# Mutating a nanobody against a class IV aminotransferase

The target is a class IV aminotransferase from Odoribacteraceae.

Target sequence: MNTGRFYKRYIYRFSRFEDIMRESMQFIETIKISEGYPCHLEFHIRRMQETLQSMGMPMPELQAGLFLPPAGLRNGVVKCRVVYDPAGICGVEFAAYRPRVIRALKVVDDDDIVYPYKSADRSMLMKLYEKRGDCDDVLIVKDGFLTDTSYSNVVLSRRGEFYTPDTYLLDGTKRRFLLQQGLIRACPVRVADLYTYDRVYLINAMLDLEDEVAIPVDRIVK

Starting nanobody, numbered sequentially rather than by an antibody scheme: QVQLQESGGGLVQPGGSLRLSCAASGSSFRIYPSGWYRQAPGKQREQVATIWSGGSTDYADSVKGRFTISRDNAKNTVYLQMNSLKPEDTAVYYCNALILTSSGLFKFSWGQGTQVTVSS

The predicted pose of the binder on its target:
């Protein structure tokens, strides 16, 4: 699935031996760089710390320069992808950001799906994504409640109010930011109630609510 | 280089209140989001409250409505007001801040911890 392309890559490697033995324990932070500056960097660094703490591991010290894009990528919106594990930063990649066009979502059920930390192993999400049929992505339902798409949290609008599932798979940095600003409200959203809403907005580190990447509920296929 | 010093812990009866303080000292640094964590015997350290650089806050579900985090930037001090304390709030409380050092490193700084004991 191609949502963008990486045109330039800069790789930093700090720990090698243990990385090879533990590749399934790698995690990702996707950071929006706007006009050369990282957005919401504190949320990303705090999430890294929380992820490692859940495994009983300390947070490594990070050079602030890791988030400085190369000179040719300091204008516009750039995607910074950080891969890390308990031993440190495995790699940092920068690419010009090209948003995906999402017009329709396919509802898929998976009561066993878990993705509580942003693991570099996305195989379970990709298996669900492949069930999208003619739609552009999936809207994942767990135990009868909405969760996430394959790459975003969701926000549902109804009568000028904004709601986000409290049954998310991943506690996204943008989701946390919007909740803390009081711009959206967390609640359970049953799939049975989906069509009582107007639109489903997609949010992630690269997608703000005001970008209006949103799908009318009549374009969400059960 | 940056030191975090907690104070305000102690013994309190159920239903009581305590106010924890975390003062930051040191030079040539920036302090980003600060928070309180706690660790009860035999348990993992857990998040209690975070205050972000823009002033917004979040809380663990177990303390919402009872605890309030706040910050005084002029004093480089973060507070945790703990009301309606319960025996399950008994733990060592640690403050934590994300620091950008003068050498360009992001690191988390932890205080030494302050004991809170809720018992009749």
């Amino acid at each position: 699935m191609n949502t963008g392309r990486f045109y330039k890559r800069y790789i930093y490697r700090f720990s090698r031996f243990e990385d090879i033995m533990r590749e399934s324990m790698q995690f990702i932070e996707t950071i929006k760089i706007s006009e050369g500056y990282p957005c919401h960097l504190e949320f990303h660094i705090r999430r890294m710390q929380e992820t490692l703490q859940s495994m009983g591991m300390p947070m490594p010290e990070l050079q602030a320069g890791l988030f400085l894009p190369p000179a040719g990528l300091r204008n516009g919106v750039v995607k910074c992808r950080v891969v890390y594990d308990p031993a440190g930063i495995c790699g940092v990649e920068f690419a010009a950001y090209r948003p995906r066009v999402i017009r329709a979502l396919k509802v898929v059920d998976d009561d066993d799906i878990v993705y509580p930390y942003k693991s570099a192993d996305r195989s379970m999400l990709m298996k669900l994504y492949e069930k999208r049929g003619d739609c552009d992505d999936v809207l994942i339902v767990k135990d009868g409640f909405l969760t996430d798409t394959s790459y975003s949290n969701v926000v549902l609008s109804r009568r000028g109010e904004f709601y986000t599932p409290d049954t998310y798979l991943l506690d996204g940095t943008k989701r946390r930011f919007l909740l803390q600003q009081g711009l959206i409200r967390a609640c359970p959203v049953r799939v049975a109630d989906l069509y009582t809403y107007d639109r489903v907005y997609l949010i992630n580190a690269m997608l703000d609510l005001e970008d209006e990447v949103a799908i009318p509920v009549d374009r969400i296929v059960k | 280089q940056v030191q975090l010093q907690e104070s305000g812990g102690g013994l309190v009866q159920p239903g009581g209140s305590l106010r924890l303080s975390c003062a930051a000292s040191g030079s040539s640094f920036r302090i980003y989001p600060s928070g309180w964590y706690r660790q009860a015997p035999g348990k993992q350290r857990e998040q209690v409250a975070t205050i972000w650089s823009g002033g917004s806050t979040d809380y663990a579900d177990s303390v919402k409505g009872r605890f309030t985090i706040s910050r005084d930037n002029a004093k480089n001090t973060v507070y945790l007001q703990m009301n309606s304390l319960k025996p399950e709030d008994t733990a060592v409380y640690y403050c934590n801040a994300l620091i950008l050092t003068s050498s360009g490193l992001f690191k988390f700084s932890w205080g030494q911890g302050t004991q809170v004991t809720v018992s009749s």

All structures and binding effects described here are computed predictions, and experiments might show something different.

## The CDR3 aromatic residues

Trial 1 makes Y32D+S103N+F108Y. The binder's Tyr32 (CDR1) and Ser103 (CDR3) only graze target Glu42 and Gln63, respectively, whereas Phe108 (CDR3) rests against target Ile45, Arg46, Gln49 and Met59. The modelled interaction gets weaker, so the starting design remains the baseline, the best design so far. The variant cannot be placed reliably on the target. A hydroxyl may suit the partly nonpolar site of Phe108 poorly, but the three mutations are not separated.

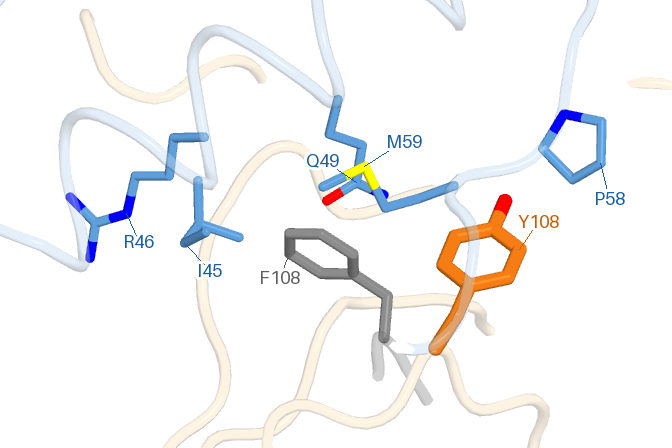
F108Y beside target Ile45, Arg46, Gln49 and Met59, with the old side chain gray, the new one orange and target residues blue. Each close-up shows one of several predicted models, with close polar atoms joined by dashes; some don't hold up in repeat predictions, and the text doesn't count them.

Trial 2, F106N, replaces a ring that lies among target Leu41, Ile45, Leu62, Ala64 and Phe67, at a position whose backbone hydrogen-bonds to that of Leu62. Predicted binding weakens, and the mutation is dropped. No dependable pose emerges, but a small polar amide probably cannot cover this hydrophobic patch as the ring does.

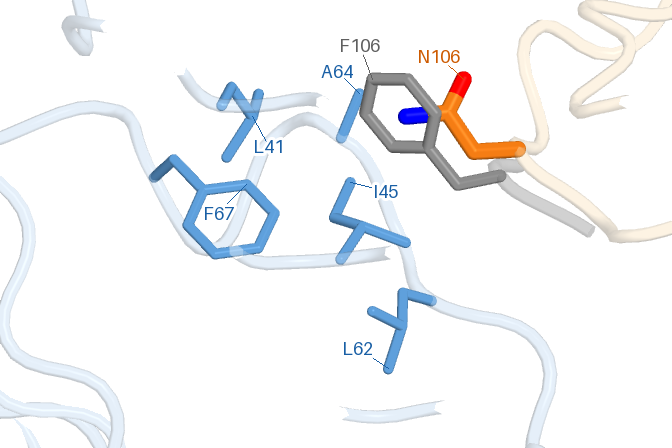
F106N, laid onto the baseline pose, among target Leu41, Ile45, Leu62, Ala64 and Phe67.

## CDR2 and the target helices

In trial 3, D58E lengthens a CDR2 aspartate that forms a salt bridge with target Arg176 and both touches and hydrogen-bonds to target Gln180. The modelled interaction gets stronger, and D58E enters the baseline. Glu58 keeps the salt bridge and gives up the Gln180 contacts, while binder Leu98 now reaches target Glu42. The extra methylene may let the charges pair more comfortably.

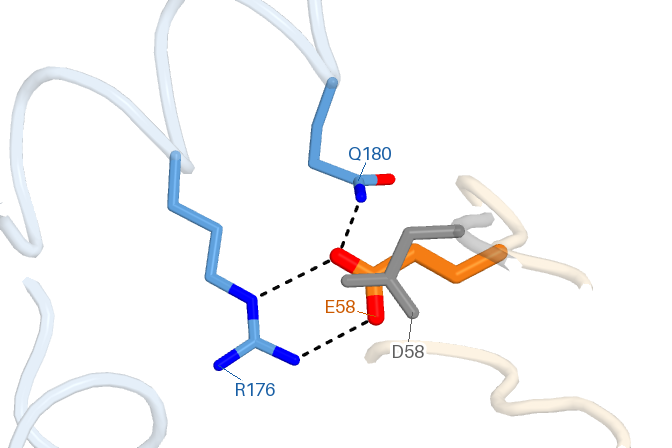
D58E with target Arg176 and Gln180.

Trial 4 applies W52F to the CDR2 tryptophan that sits against target Glu42, Phe43, Arg46 and Gln180. Predicted strength is essentially unchanged, and the baseline keeps Trp52. Phenylalanine retains all these partners except Arg46, and binder Tyr32 replaces Leu98 against target Glu42. The smaller ring appears to supply most of what the indole offers.

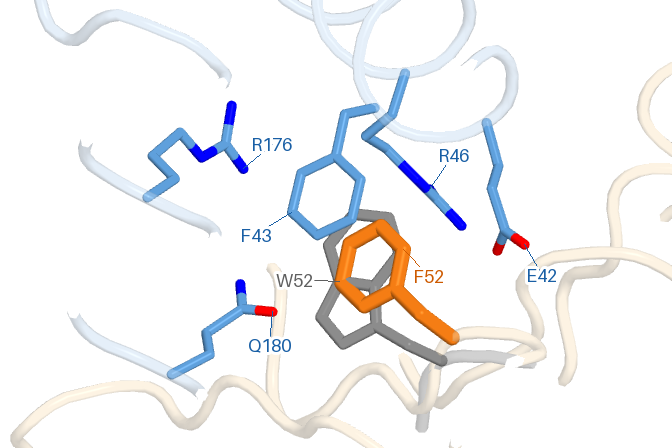
W52F near target Glu42, Phe43, Arg46 and Gln180.

Trial 5, W52F+G54D, pairs the same ring change with mutation of a CDR2 glycine that has no lasting target contact. The result is a weaker modelled interaction, and the baseline stands. The binding geometry is uncertain. Since W52F alone is neutral, suspicion falls on Asp54, which may restrict the loop or bring negative charge too near target Glu42.

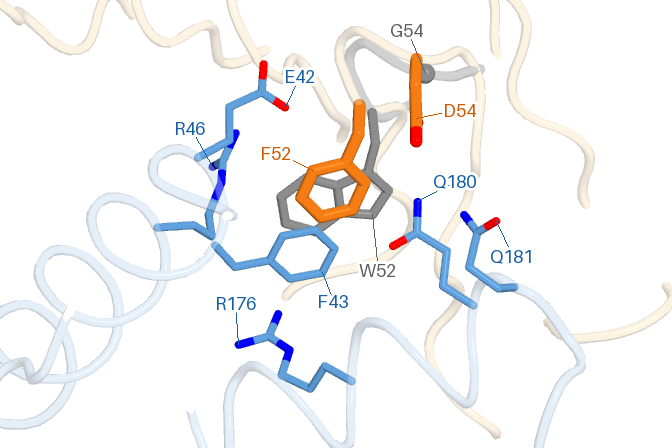
W52F+G54D with target Glu42, Phe43, Arg46, Arg176, Gln180 and Gln181.

Trial 6 combines S53R+L98M+G104Y. Binder Ser53 (CDR2) hydrogen-bonds to target Glu42; in CDR3, Leu98 contacts target Glu42 and Ile45, and Gly104 shares a backbone hydrogen bond with target Ala64. The modelled interaction becomes much weaker, and nothing is retained. Without a trustworthy pose the cause stays open, although large side chains at two small, hydrogen-bonding positions could crowd the interface.

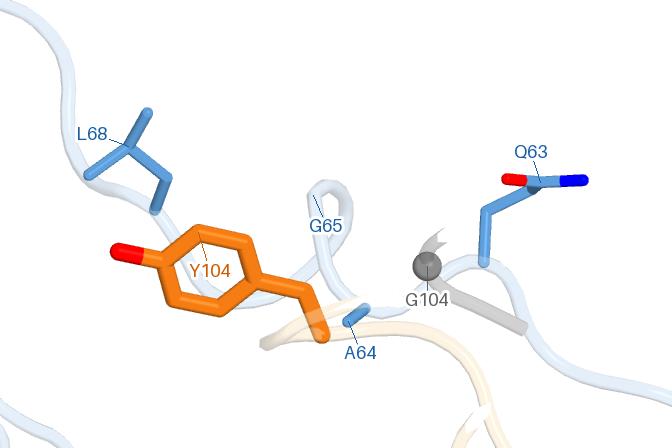
G104Y, laid onto the baseline pose, beside target Gln63, Ala64, Gly65 and Leu68.

## CDR3 and the neighbouring loops

Trial 7 makes L105N in CDR3, where leucine lies along target Glu61, Leu62 and Gln63. Predicted binding strengthens, and Asn105 joins Glu58 in the baseline. Asparagine preserves these contacts and adds a hydrogen bond to Glu61, which plausibly explains the gain on this largely polar stretch of loop.

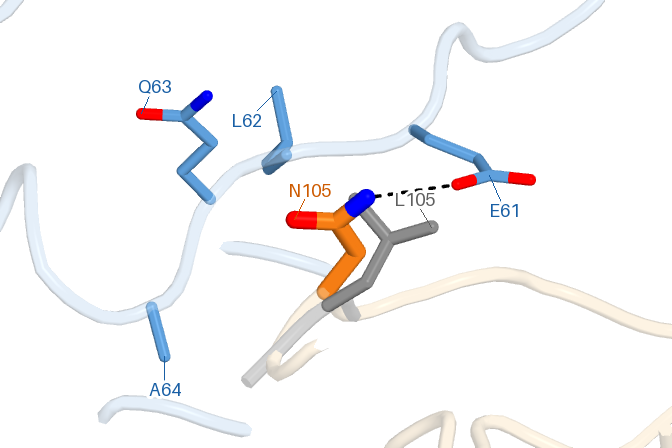
L105N along target Glu61, Leu62, Gln63 and Ala64.

Trial 8, L98I, alters a leucine that at this stage rests only on target Ile45. The modelled interaction weakens sharply, so Leu98 stays. Isoleucine still meets Ile45, but binder Trp52 loses touch with target Arg176, Asn105 with target Leu62, and Lys107 loses its salt bridge to target Glu61. Branching closer to the backbone may shift the loops in this particular sequence background.

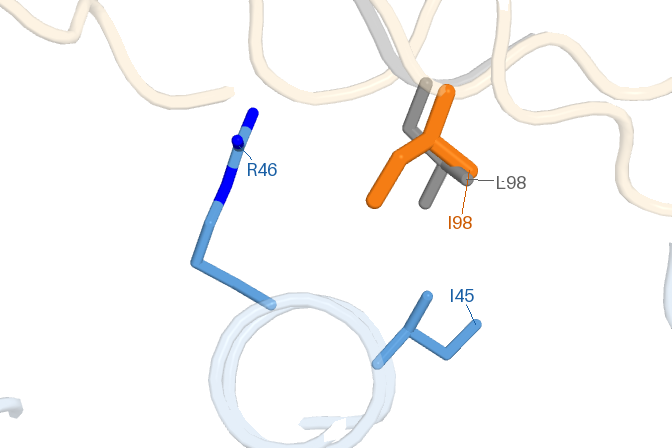
L98I beside target Ile45 and Arg46.

Trial 9 tests P33A+N105R. Binder Pro33 (CDR1) brushes target Glu42 and Arg46, while Asn105 lies along target residues 61 to 63 and hydrogen-bonds to Glu61. A much weaker interaction is predicted, and both mutations are discarded. The complex is too uncertain to show why. Arginine might seem a natural partner for Glu61, but any such benefit is not apparent alongside Ala33.

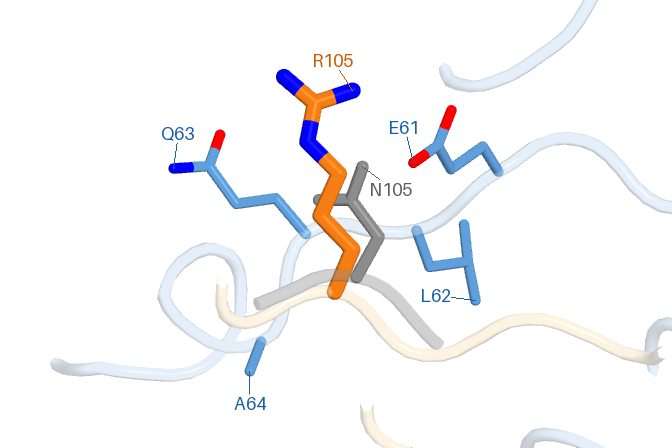
N105R next to target Glu61, Leu62, Gln63 and Ala64.

Trial 10, P33L+W52F+N105L, revisits these two positions together with Trp52, which now contacts target Glu42, Phe43, Arg46, Arg176 and Gln180 and hydrogen-bonds to the last. The modelled interaction gets much stronger, and all three mutations pass into the baseline, restoring the original Leu105.

Leu33 presses against target Glu42 and Arg46, Phe52 keeps target Glu42, Phe43 and Gln180, and Leu105 touches only target Gln63. Target Arg46 gains a hydrogen bond from binder Thr50 while losing its contacts with binder Asn96 and Phe108. Fuller packing at position 33 is an attractive explanation, since W52F was neutral and Leu105 less favorable earlier, but P33L is not tested alone.

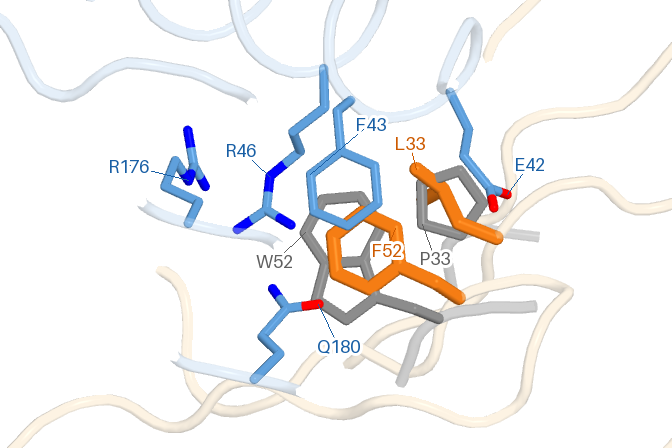
P33L+W52F with target Glu42, Phe43, Arg46, Arg176 and Gln180.

Trial 11 makes L98I+I99V in CDR3. In this baseline Leu98 lies against target Glu42 and Ile45, and Ile99 makes no persistent target contact. Predicted binding strengthens greatly, and the pair is carried forward. Ile98 touches only Ile45, and Val99 still has no regular partner. In the binder framework, Tyr37 gains a hydrogen bond to target Glu50, and Arg45 settles against target Gln53.

The local contacts do not explain the contrast with trial 8. Val99, the mutations of trial 10, or both may allow isoleucine to be accommodated differently.

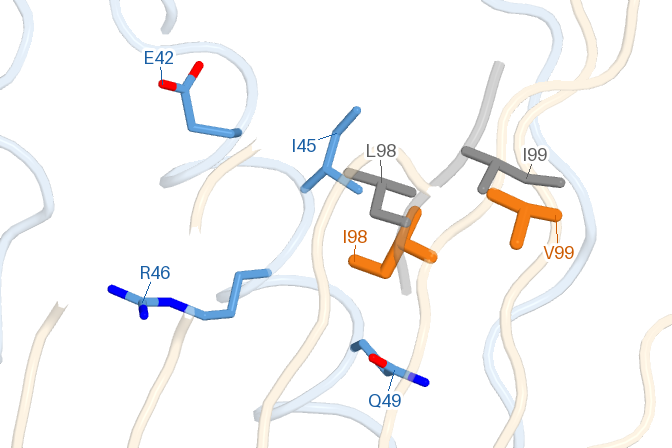
L98I+I99V near target Glu42, Ile45, Arg46 and Gln49.

## The Ile45 surface and its surroundings

Trial 12 introduces S56Y+I98H+F108Q. Binder Ser56 (CDR2) skims target Gln180, Ile98 meets target Ile45, and Phe108 spans target Ile45, Gln49, Met59, Pro60 and Leu62. The modelled interaction is far weaker, leaving the baseline as it is. No pose is well supported. Two polar replacements probably erode the hydrophobic cover over Ile45, though Tyr56 may also contribute.

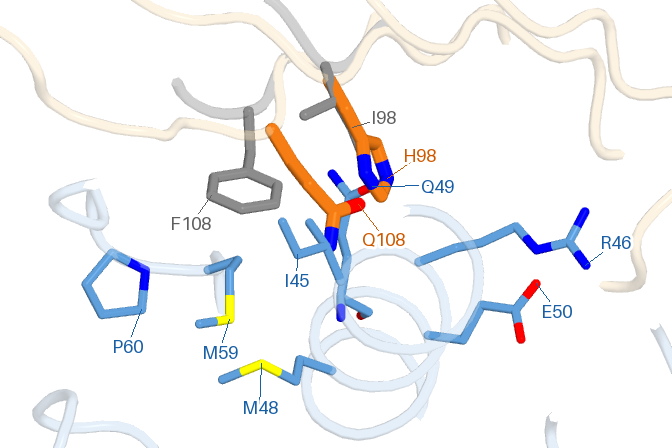
I98H+F108Q, laid onto the baseline pose, with target Ile45, Arg46, Gln49, Met59 and Pro60.

In trial 13, L100I+F108I changes the same phenylalanine and a CDR3 leucine in marginal contact with target Ala64. Computed binding falls off steeply, and neither mutation is kept. The new contacts cannot be assigned. If position 108 is responsible, hydrophobicity alone is insufficient there, and the reach and flat face of the ring matter.

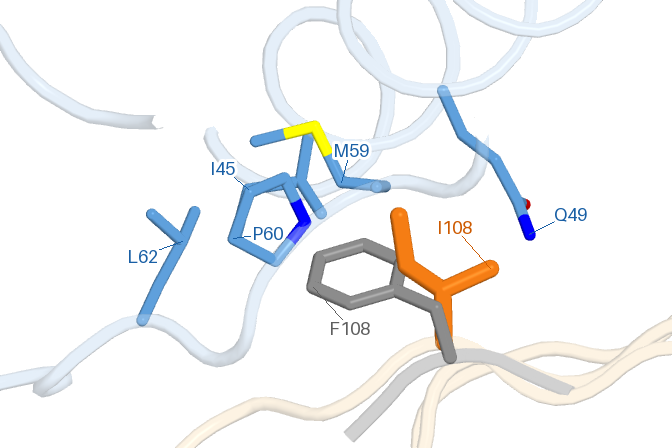
F108I, laid onto the baseline pose, among target Ile45, Gln49, Met59, Pro60 and Leu62.

Trial 14 makes Y32E+S56Q+N96Y. Binder Tyr32 leans on target Glu42, Ser56 lightly touches target Gln180, and Asn96 (CDR3) hydrogen-bonds to target Gln49. The modelled interaction gets much weaker, and the set is rejected. Its placement is unresolved; repulsion between Glu32 and target Glu42, or crowding by Tyr96, could account for the loss.

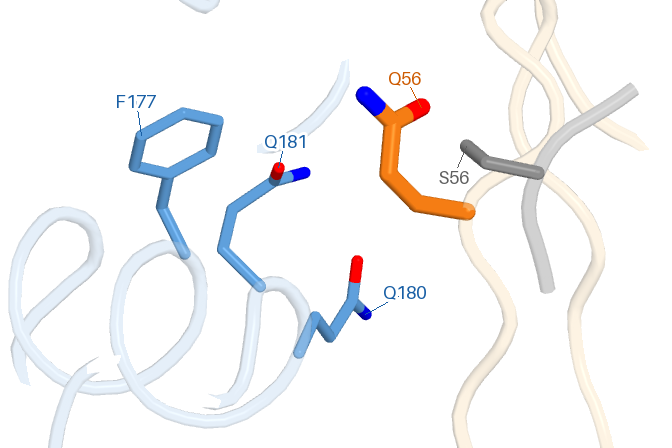
S56Q beside target Phe177, Gln180 and Gln181.

Trial 15, K107R, exchanges a CDR3 lysine that lies against target Glu61 and forms a salt bridge with it. Predicted strength stays about level, so Lys107 remains. Arginine preserves the salt bridge, and binder Phe108 takes up contact with Glu61, suggesting that either positive side chain serves.

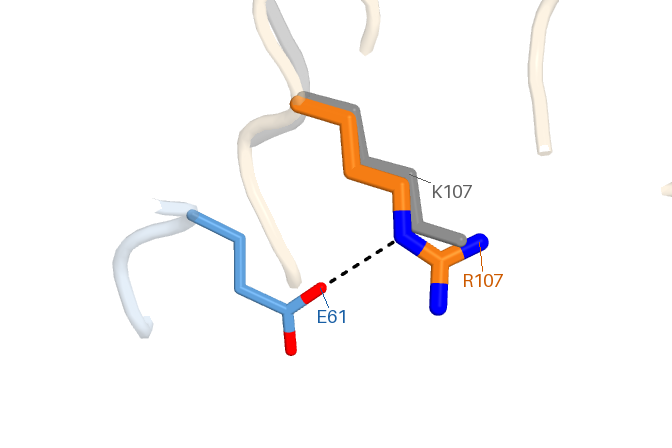
K107R with target Glu61.

## The interface as a whole

The best design carries P33L+W52F+D58E+L98I+I99V. Its interface is confidently modelled, and its predicted interaction is much stronger than that of the starting nanobody.

Final sequence: QVQLQESGGGLVQPGGSLRLSCAASGSSFRIYLSGWYRQAPGKQREQVATIFSGGSTEYADSVKGRFTISRDNAKNTVYLQMNSLKPEDTAVYYCNAIVLTSSGLFKFSWGQGTQVTVSS

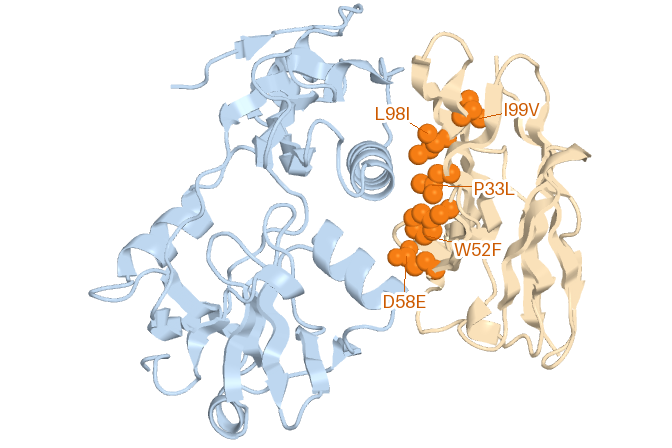
The final complex, with the target pale blue, the binder pale orange and side chains that differ from the start as orange spheres.

The predictions favor a binder that covers the hydrophobic surface around target Ile45 and Leu62 with phenylalanines at 106 and 108 and an aliphatic residue at 98. Isoleucine is favored there only in the later background, together with Val99. Binder Gly104 and Phe106 hold the target loop through backbone hydrogen bonds, and a positive residue at 107 pairs with target Glu61. Position 105 accommodates leucine or asparagine.

Against the helices, the favored combination is leucine at 33 on target Arg46, an aromatic ring at 52 on target Glu42, Phe43 and Gln180, and glutamate at 58, which in the final model forms salt bridges with target Arg46 and Arg176.

The predictions argue against replacing Phe106 with a small polar residue. Less directly, because these mutations come in combinations, they also disfavor replacing Phe108, placing acids at 32 or 54, and adding bulk at 53, 56, 96 or 104.